User: The target is a bacterial IS200/IS605 family transposase.

Target sequence: MQTLSTLHHCVYNLNYHLVLVTKYRRRCMTGPMLDRLEAICRSTAAKWECEVLEFNGEADHVHLLLALTPKVLPSAFVNNLKTVTSRLLRKEFADHLKRYYWSKPVFWSRSYCILTVGGAPLSVLKQYIEQQERPE

Starting minibinder sequence: MLTLTMGLNNPDKQPTKEQMDAIIKEFKKVQKAADKNGGDHYSPEFKAAFEKFKKVVIKVIGARS

Predicted complex (target, then binder):
């Protein structure tokens, strides 16, 4: 439940773990792509007045720990995040991505997984995400 | 507390009962591992459980591209 709530000026975070998977589960993400993707995710969240608490990934997926304000619908945020990241990665890494998707305007699977995270499991999940090693 | 929710942008490709059962089975193991030691400490047991859960989720999500 919220930890900062008041009756007249409610300020609290709702925490989520998000998993995104590349279209067809292609192992197309390199370390530099993940670094760039992290920057885009953090910038996008800031525009929504939300925060990325942790980010990591492997060649075929990413997972994020997110703090969203209660006014933000998680599905709306995730849809925007997927759109912005797909567009920028396809533009900036076009030559690399041609081997996986040719000229098709795709990057992410249409499905995603999101967990709500509350209380003590937040720190455990944050540490899990932090310790993952990115591809080279 | 962890609560499982799946966001699906493609209603025509809902997970099968078998796929959902597999995800729920692994999620319960993650929850049990997270609750161990009051849930305050990262553990090898949590890591192993979450890795198995993540692999199942990624398989289901990837199949639904």
């Amino acid at each position: 439940m919220q930890t900062l709530s008041t009756l007249h000026h409610c300020v609290y975070n709702l925490n989520y773990h998000l998993v995104l998977v590349t279209k067809y589960r292609r192992r197309c993400m390199t370390g530099p792509m993940l670094d760039r993707l992290e920057a885009i995710c953090r910038s996008t969240a800031a525009k929504w007045e939300c925060e990325v608490l942790e980010f990591n990934g492997e060649a075929d997926h990413v997972h994020l720990l997110l703090a969203l304000t209660p006014k933000v619908l998680p599905s709306a945020f995730v849809n925007n995040l997927k759109t912005v990241t797909s567009r920028l990665l396809r533009k900036e890494f076009a030559d690399h991505l041609k081997r996986y998707y040719w000229s098709k305007p795709v990057f992410w699977s249409r499905s995603y997984c999101i967990l709500t995270v509350g209380g003590a499991p937040l720190s455990v999940l944050k540490q899990y995400i932090e310790q993952q090693e990115r591809p080279e | 507390m962890l609560t499982l929710t799946m966001g699906l942008n493609n209603p025509d490709k809902q997970p099968t009962k078998e796929q959902m059962d597999a995800i729920i089975k692994e999620f319960k193991k993650v929850q049990k591992a997270a609750d161990k030691n009051g849930g305050d400490h990262y553990s090898p047991e949590f890591k192993a459980a979450f890795e198995k859960f993540k692999k199942v989720v990624i398989k289901v999500i990837g199949a639904r591209s």

Reply: Every structure and every effect on binding here is computed rather than measured.

User: Characterise the binding outcome of M1Q.

Reply: Improved binding is predicted, so this variant becomes the current lead. At the binder's tip, Met1 and Gln1 make the same backbone hydrogen bond with target Gly118, which leaves the gain unexplained locally. Farther away, binder Phe50 picks up a contact with target Leu115, and that may contribute.

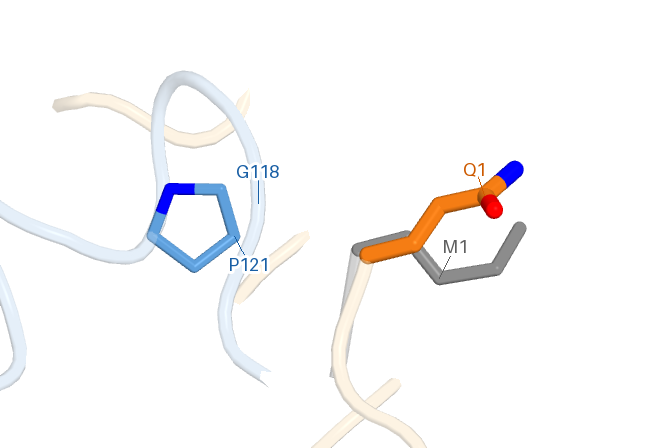
M1Q near target Gly118 and Pro121, with the old side chain gray, the new one orange and target residues blue. Each close-up shows one of several predicted models, with close polar atoms joined by dashes; a bond that most other predictions lack is treated as absent in the text.

User: Real talk, is F53L bad news for binding?

Reply: Yes, predicted binding suffers. Phe53, in the binder's second helix, rests against target Leu115, whereas leucine finds no lasting partner. In this setting, the smaller side chain probably falls short of the hydrophobic surface. Phe53 stays.

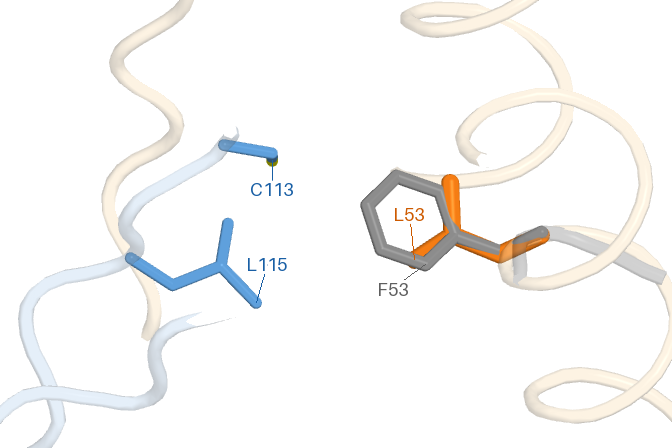
F53L beside target Cys113 and Leu115.

User: Up, down, or flat: how does the E51D variant affect binding?

Reply: Flat, by prediction. Although aspartate is shorter, either acid at this second-helix position touches target Tyr128 and hydrogen-bonds to it. Binder Lys54 loses its own bond to that tyrosine while gaining contact with target His63. The current lead keeps Glu51.

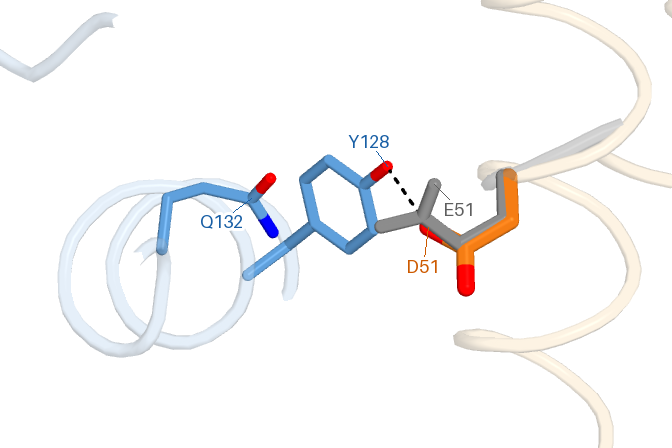
E51D with target Tyr128 and Gln132.

User: Characterise the outcome of K47H.

Reply: Essentially unchanged binding is expected. Lys47, on the binder's second helix, lies against target Tyr128 and Gln131. Histidine keeps the first contact and turns the second into a hydrogen bond, apparently an even trade. The change is not kept.

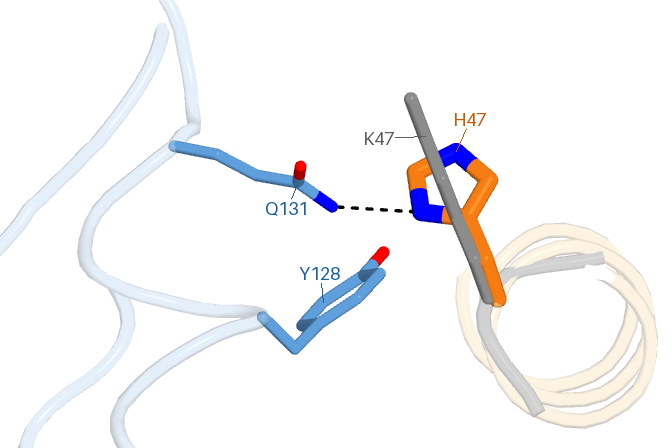
K47H alongside target Tyr128 and Gln131.

User: Is A34Y bad news for binding?

Reply: No, good news: predicted binding rises, and this becomes the current lead. Ala34, in the binder's first helix, has no stable hold on the target. Tyrosine reaches target Val117 and hydrogen-bonds to the backbone of target Gly118, plausibly because it combines a broad hydrophobic ring with a polar tip.

The binder also repositions. Its His41 bonds to target Asn15 and its Gly7 to target Ser111, while its Leu2, Thr3 and Leu4 give up contacts, so the benefit may reflect the whole rearrangement.

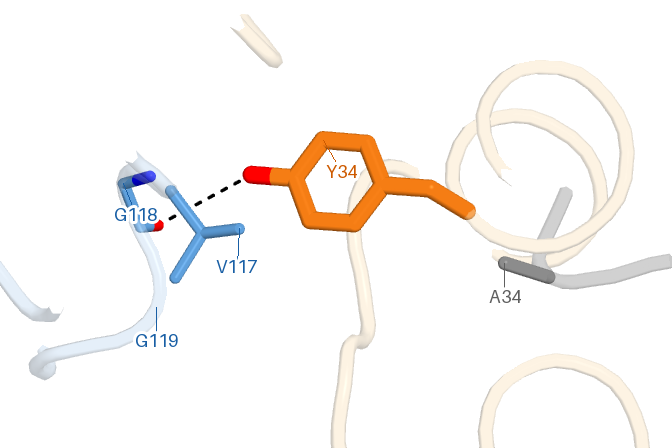
A34Y with target Val117, Gly118 and Gly119.

User: Up, down, or flat: what does F53L do on this new background?

Reply: Flat this time, in the prediction. Binder Phe53 now sits against target Cys113, and leucine only grazes target Leu115. Binder Gly7 loses its bond to target Ser111, but binder Leu4 regains target Leu115, perhaps compensating. The ring's value seems to depend on how the binder sits. Phe53 remains.

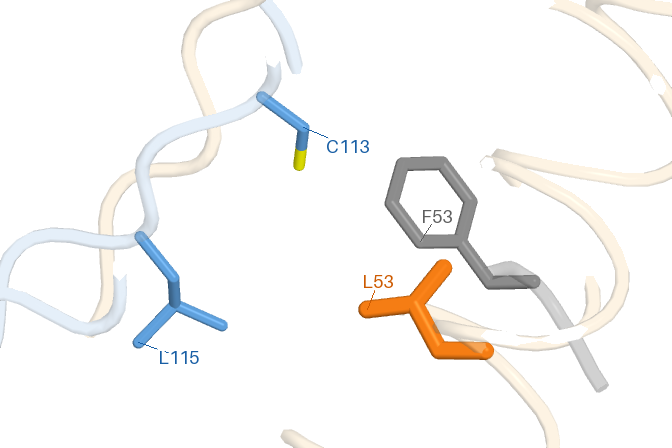
F53L shown with target Cys113 and Leu115.

User: Characterise the binding outcome of G62R.

Reply: Severely impaired binding is predicted. Gly62, in the binder's second helix, just skims target Val21, Tyr24 and Arg25. Arginine bonds to the backbone of target Tyr24 and lies against Arg25, but the binder moves, and its Phe50 loses target Leu115 while its His41 loses target Val117 and the bond to Asn15. New bonds from binder Thr3 do not rescue it. There may be too little room for a long side chain, so Gly62 stays.

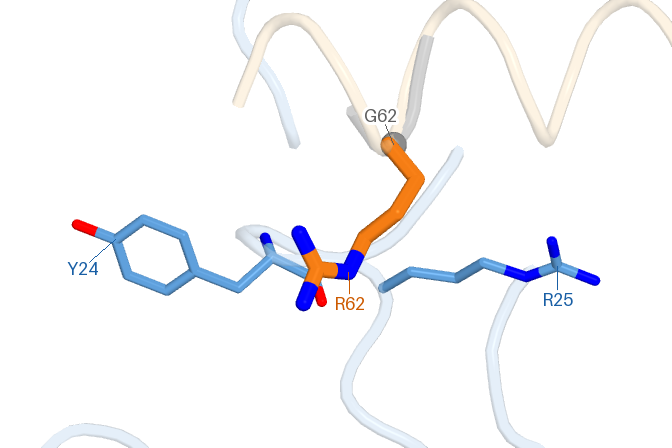
G62R near target Tyr24 and Arg25, with the old binder overlaid on the new pose.

User: Real talk, is L4T bad news?

Reply: Yes, modelled binding suffers badly. Leu4, on the binder's strand, lightly brushes target Cys113 and Ile114. Threonine is just as marginal against target Ile114 and Leu115, and the binder shifts. Such faint contacts do not explain the loss, though leucine's hydrophobic bulk might help seat the strand. Leu4 is retained.

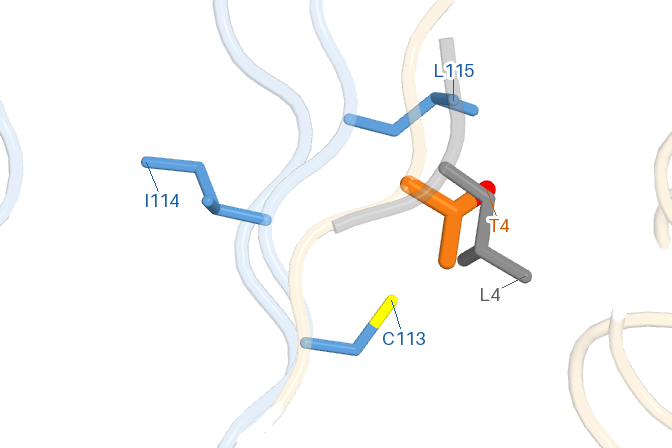
L4T beside target Cys113, Ile114 and Leu115.

User: Up, down, or flat for Y34K?

Reply: Sharply down, as computed. Lysine gives up both of binder Tyr34's interactions, with target Val117 and the Gly118 backbone, and settles on nothing else. A flexible, charged chain is probably a poor substitute for a ring beside valine. The current lead keeps Tyr34.

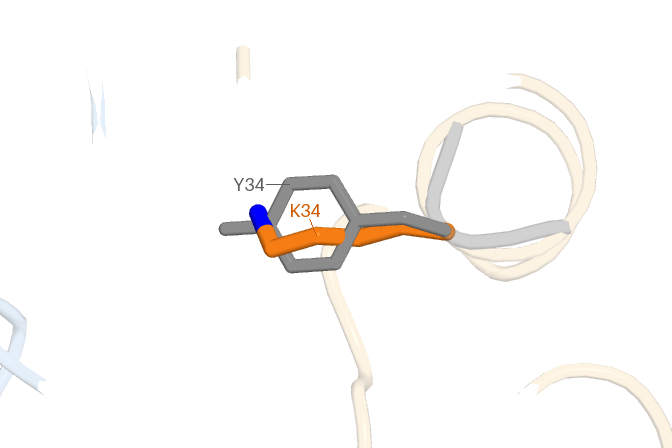
Y34K with the old binder overlaid on the new pose and no target residue near enough to draw.

User: Characterise what I58L does to binding.

Reply: Strongly impaired binding is predicted. Ile58, in the binder's second helix, nestles among target Val21, Arg25 and His61. Leucine still meets the valine and histidine but swaps packing on the arginine for a backbone hydrogen bond. The binder moves, separating its Met6 from target Cys113 and its Lys54 from target His63. Since the two side chains are the same size, their branching probably matters. Ile58 stays.

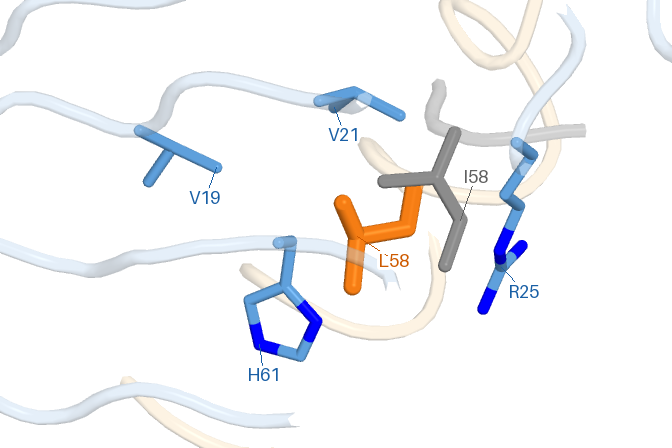
I58L among target Val19, Val21, Arg25 and His61.

User: Is I58Y bad news for binding?

Reply: Yes, predicted binding falls steeply. The variant cannot be placed reliably on the target, so there are no new contacts to interpret. A large ring may simply not fit where isoleucine meets target Val21, Arg25 and His61. The change is dropped.

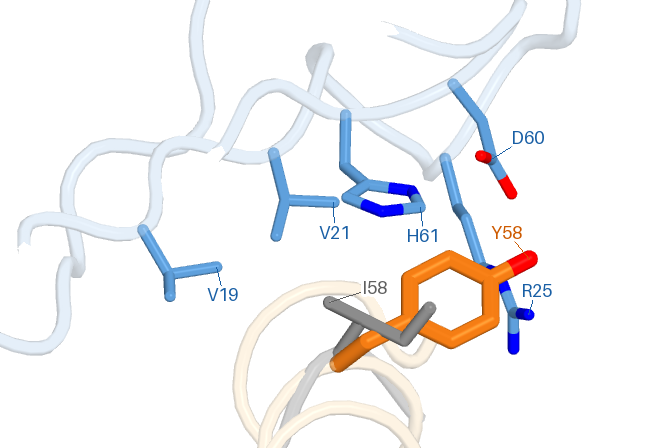
I58Y overlaid on the earlier design's pose, with target Val19, Val21, Arg25, Asp60 and His61.

User: Up, down, or flat: how does G62N affect binding?

Reply: Far down, by prediction. Asparagine loses glycine's light touch on target Val21, Tyr24 and Arg25. Contacts appear elsewhere, including binder Leu4 with target Val124, but binder Phe50 leaves target Leu115 and binder Lys54 leaves target His63. Together with the arginine result, this suggests that glycine lets the helix approach closely. Gly62 is kept.

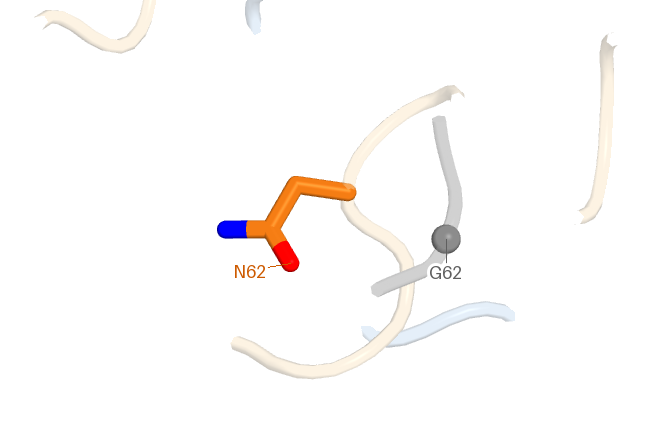
G62N with the old binder superimposed on the new pose and no target residue within drawing distance.

User: Characterise the binding outcome of R64L.

Reply: Greatly improved binding is predicted, making this the current lead. At the end of the binder's second helix, both side chains only graze target Ser111, so direct contacts do not explain the gain. Binder Asn10 adds a hydrogen bond to target Arg110, while binder Thr5 and Lys54 lose some packing. Removing a positive charge near a basic target loop might help.

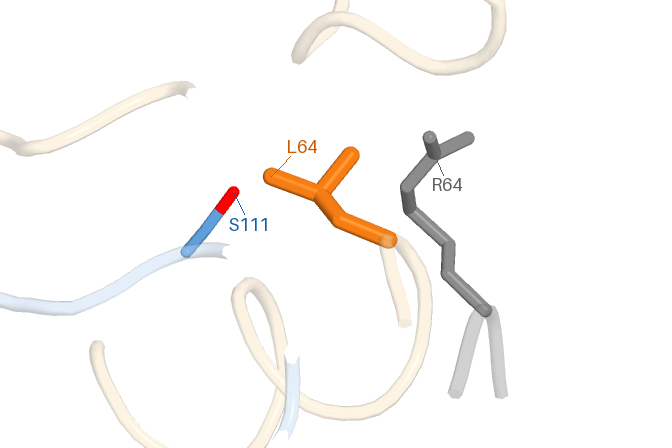
R64L next to target Ser111.

User: Real talk, is V30L bad news for binding?

Reply: No, the prediction is neutral news. Val30, in the binder's first helix, hardly reaches target Leu115, and the longer leucine makes fuller contact. Gains here and elsewhere may be offset as binder His41 loses its bond to target Asn15 and binder Phe46 leaves target His17. Val30 stays.

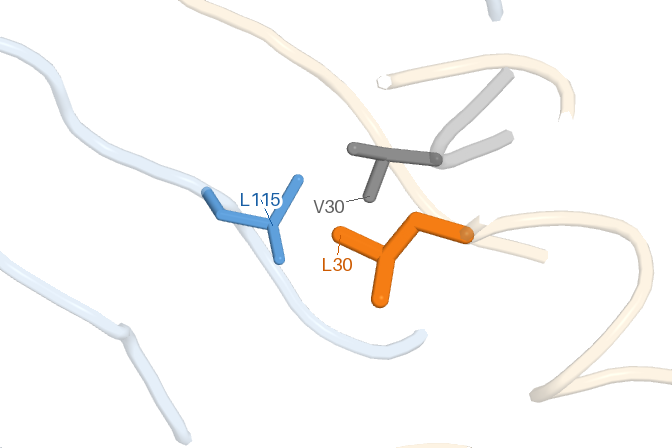
V30L beside target Leu115.

User: Up, down, or flat for S65D?

Reply: Flat, as modelled. The binder's terminal Ser65 already touches target Lys23 and Tyr24, with hydrogen bonds involving the backbone. Aspartate forms a salt bridge to that lysine and a bond to target Ser109. However, binder Ile61 loses its bond to the same serine, and binder Glu51 comes close to the like-charged target Glu58. These effects may cancel, and Ser65 remains.

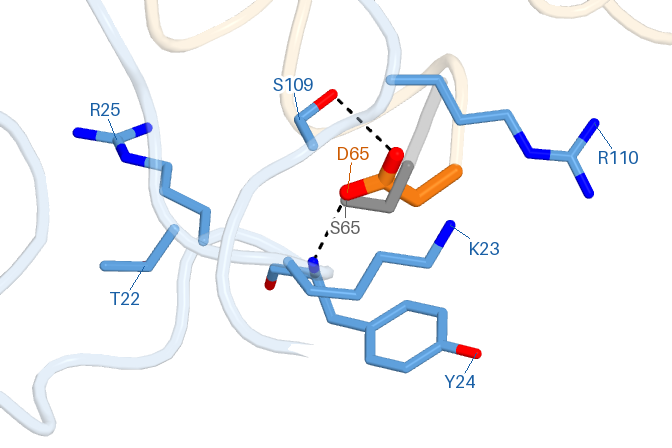
S65D with nearby target residues including Lys23, Tyr24 and Ser109.

User: Characterise the outcome of Y34L.

Reply: Impaired binding is expected. In the current lead, Tyr34 leans on target Val117, whereas leucine meets target Pro121 and Val124 as the binder shifts. The strand gains some packing, but binder Asn9 loses a bond to the backbone of target Arg110, and binder His41 one to target Asn15. Hydrophobicity alone seems insufficient here, so Tyr34 stays.

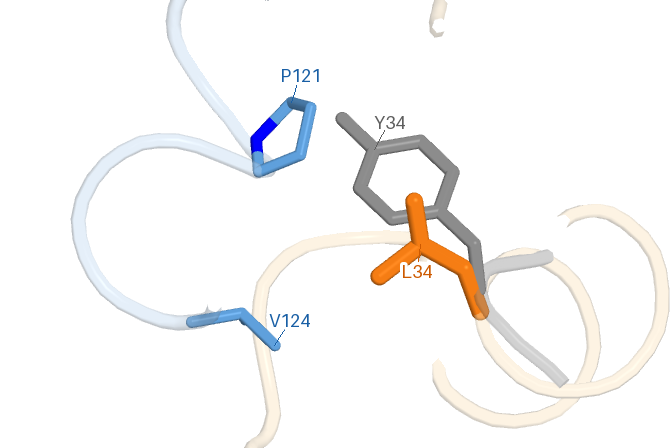
Y34L near target Pro121 and Val124, with the old binder overlaid on the new pose.

User: Is I58V bad news for binding?

Reply: No, predicted binding holds about level. Valine preserves binder Ile58's contacts with target Val21, Arg25 and His61. Like isoleucine, and unlike leucine or tyrosine, it branches at the first side-chain carbon, which suggests that this site favors that shape. The current lead retains Ile58.

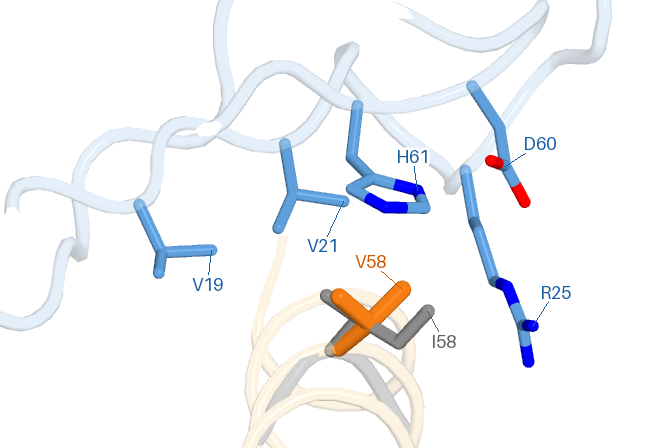
I58V among target Val19, Val21, Arg25, Asp60 and His61.

User: Up, down, or flat: how does the F50Y variant affect binding?

Reply: Steeply down, in the prediction. Phe50, in the binder's second helix, fits against target His17, His63 and Leu115. Tyrosine adds a hydrogen bond to His63 but loses the leucine. Binder Tyr34 also parts from target Val117, and binder Phe46 from target His17. Accommodating the hydroxyl probably costs more than the bond returns, and Phe50 is kept.

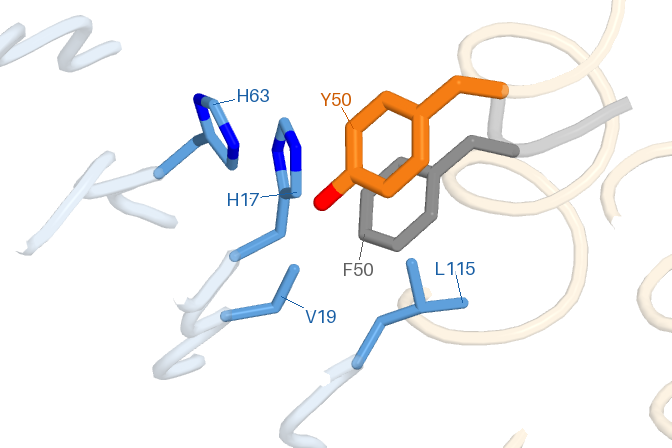
F50Y with target His17, Val19, His63 and Leu115.

User: Which design comes out best overall?

Reply: The one carrying M1Q, A34Y and R64L. It is predicted to bind far better than the start, and its interface is modelled with confidence.

Final sequence: QLTLTMGLNNPDKQPTKEQMDAIIKEFKKVQKAYDKNGGDHYSPEFKAAFEKFKKVVIKVIGALS

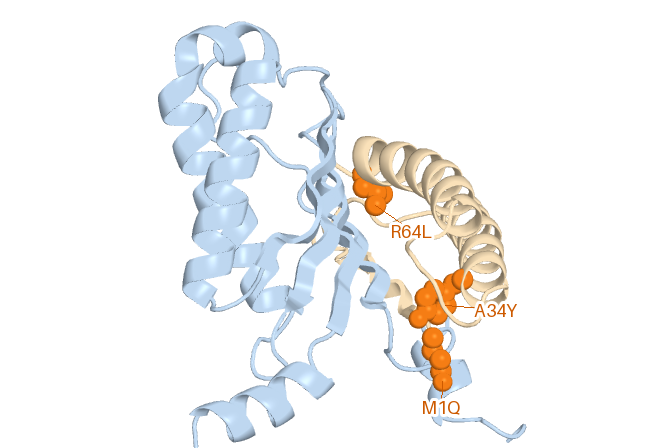
The final complex, with the target pale blue, the binder pale orange and side chains that differ from the start as orange spheres.

User: What does this target want from a binder?

Reply: The predictions favor a strand that pairs backbone to backbone with the target, through binder Thr3, Thr5 and Gly7 against target Thr116, Ile114 and Tyr112. Binder Gln1 extends the pairing to target Gly118, and binder Asn9 and Asn10 hold target Arg110.

Beside that strand, they favor helices with closely fitting, mostly hydrophobic side chains. That means tyrosine at binder position 34 against target Val117, phenylalanine at 50 against target His17, His63 and Leu115, and isoleucine or valine at 58 against target Val21, Arg25 and His61. Binder Phe27, His41, Lys54 and Ile61 also line the interface, though no variant tests them. Leucine at binder positions 4 and 64 and glycine at 62 are preferred despite making little direct contact.

On the binder, the predictions argue against threonine at 4, lysine or leucine at 34, tyrosine at 50, leucine or tyrosine at 58, and arginine or asparagine at 62. Phenylalanine is the safer choice at 53. Extra polar contacts at 47 and 65 bring no clear computed gain, so preserving the fit appears to matter more than adding a hydrogen bond or salt bridge.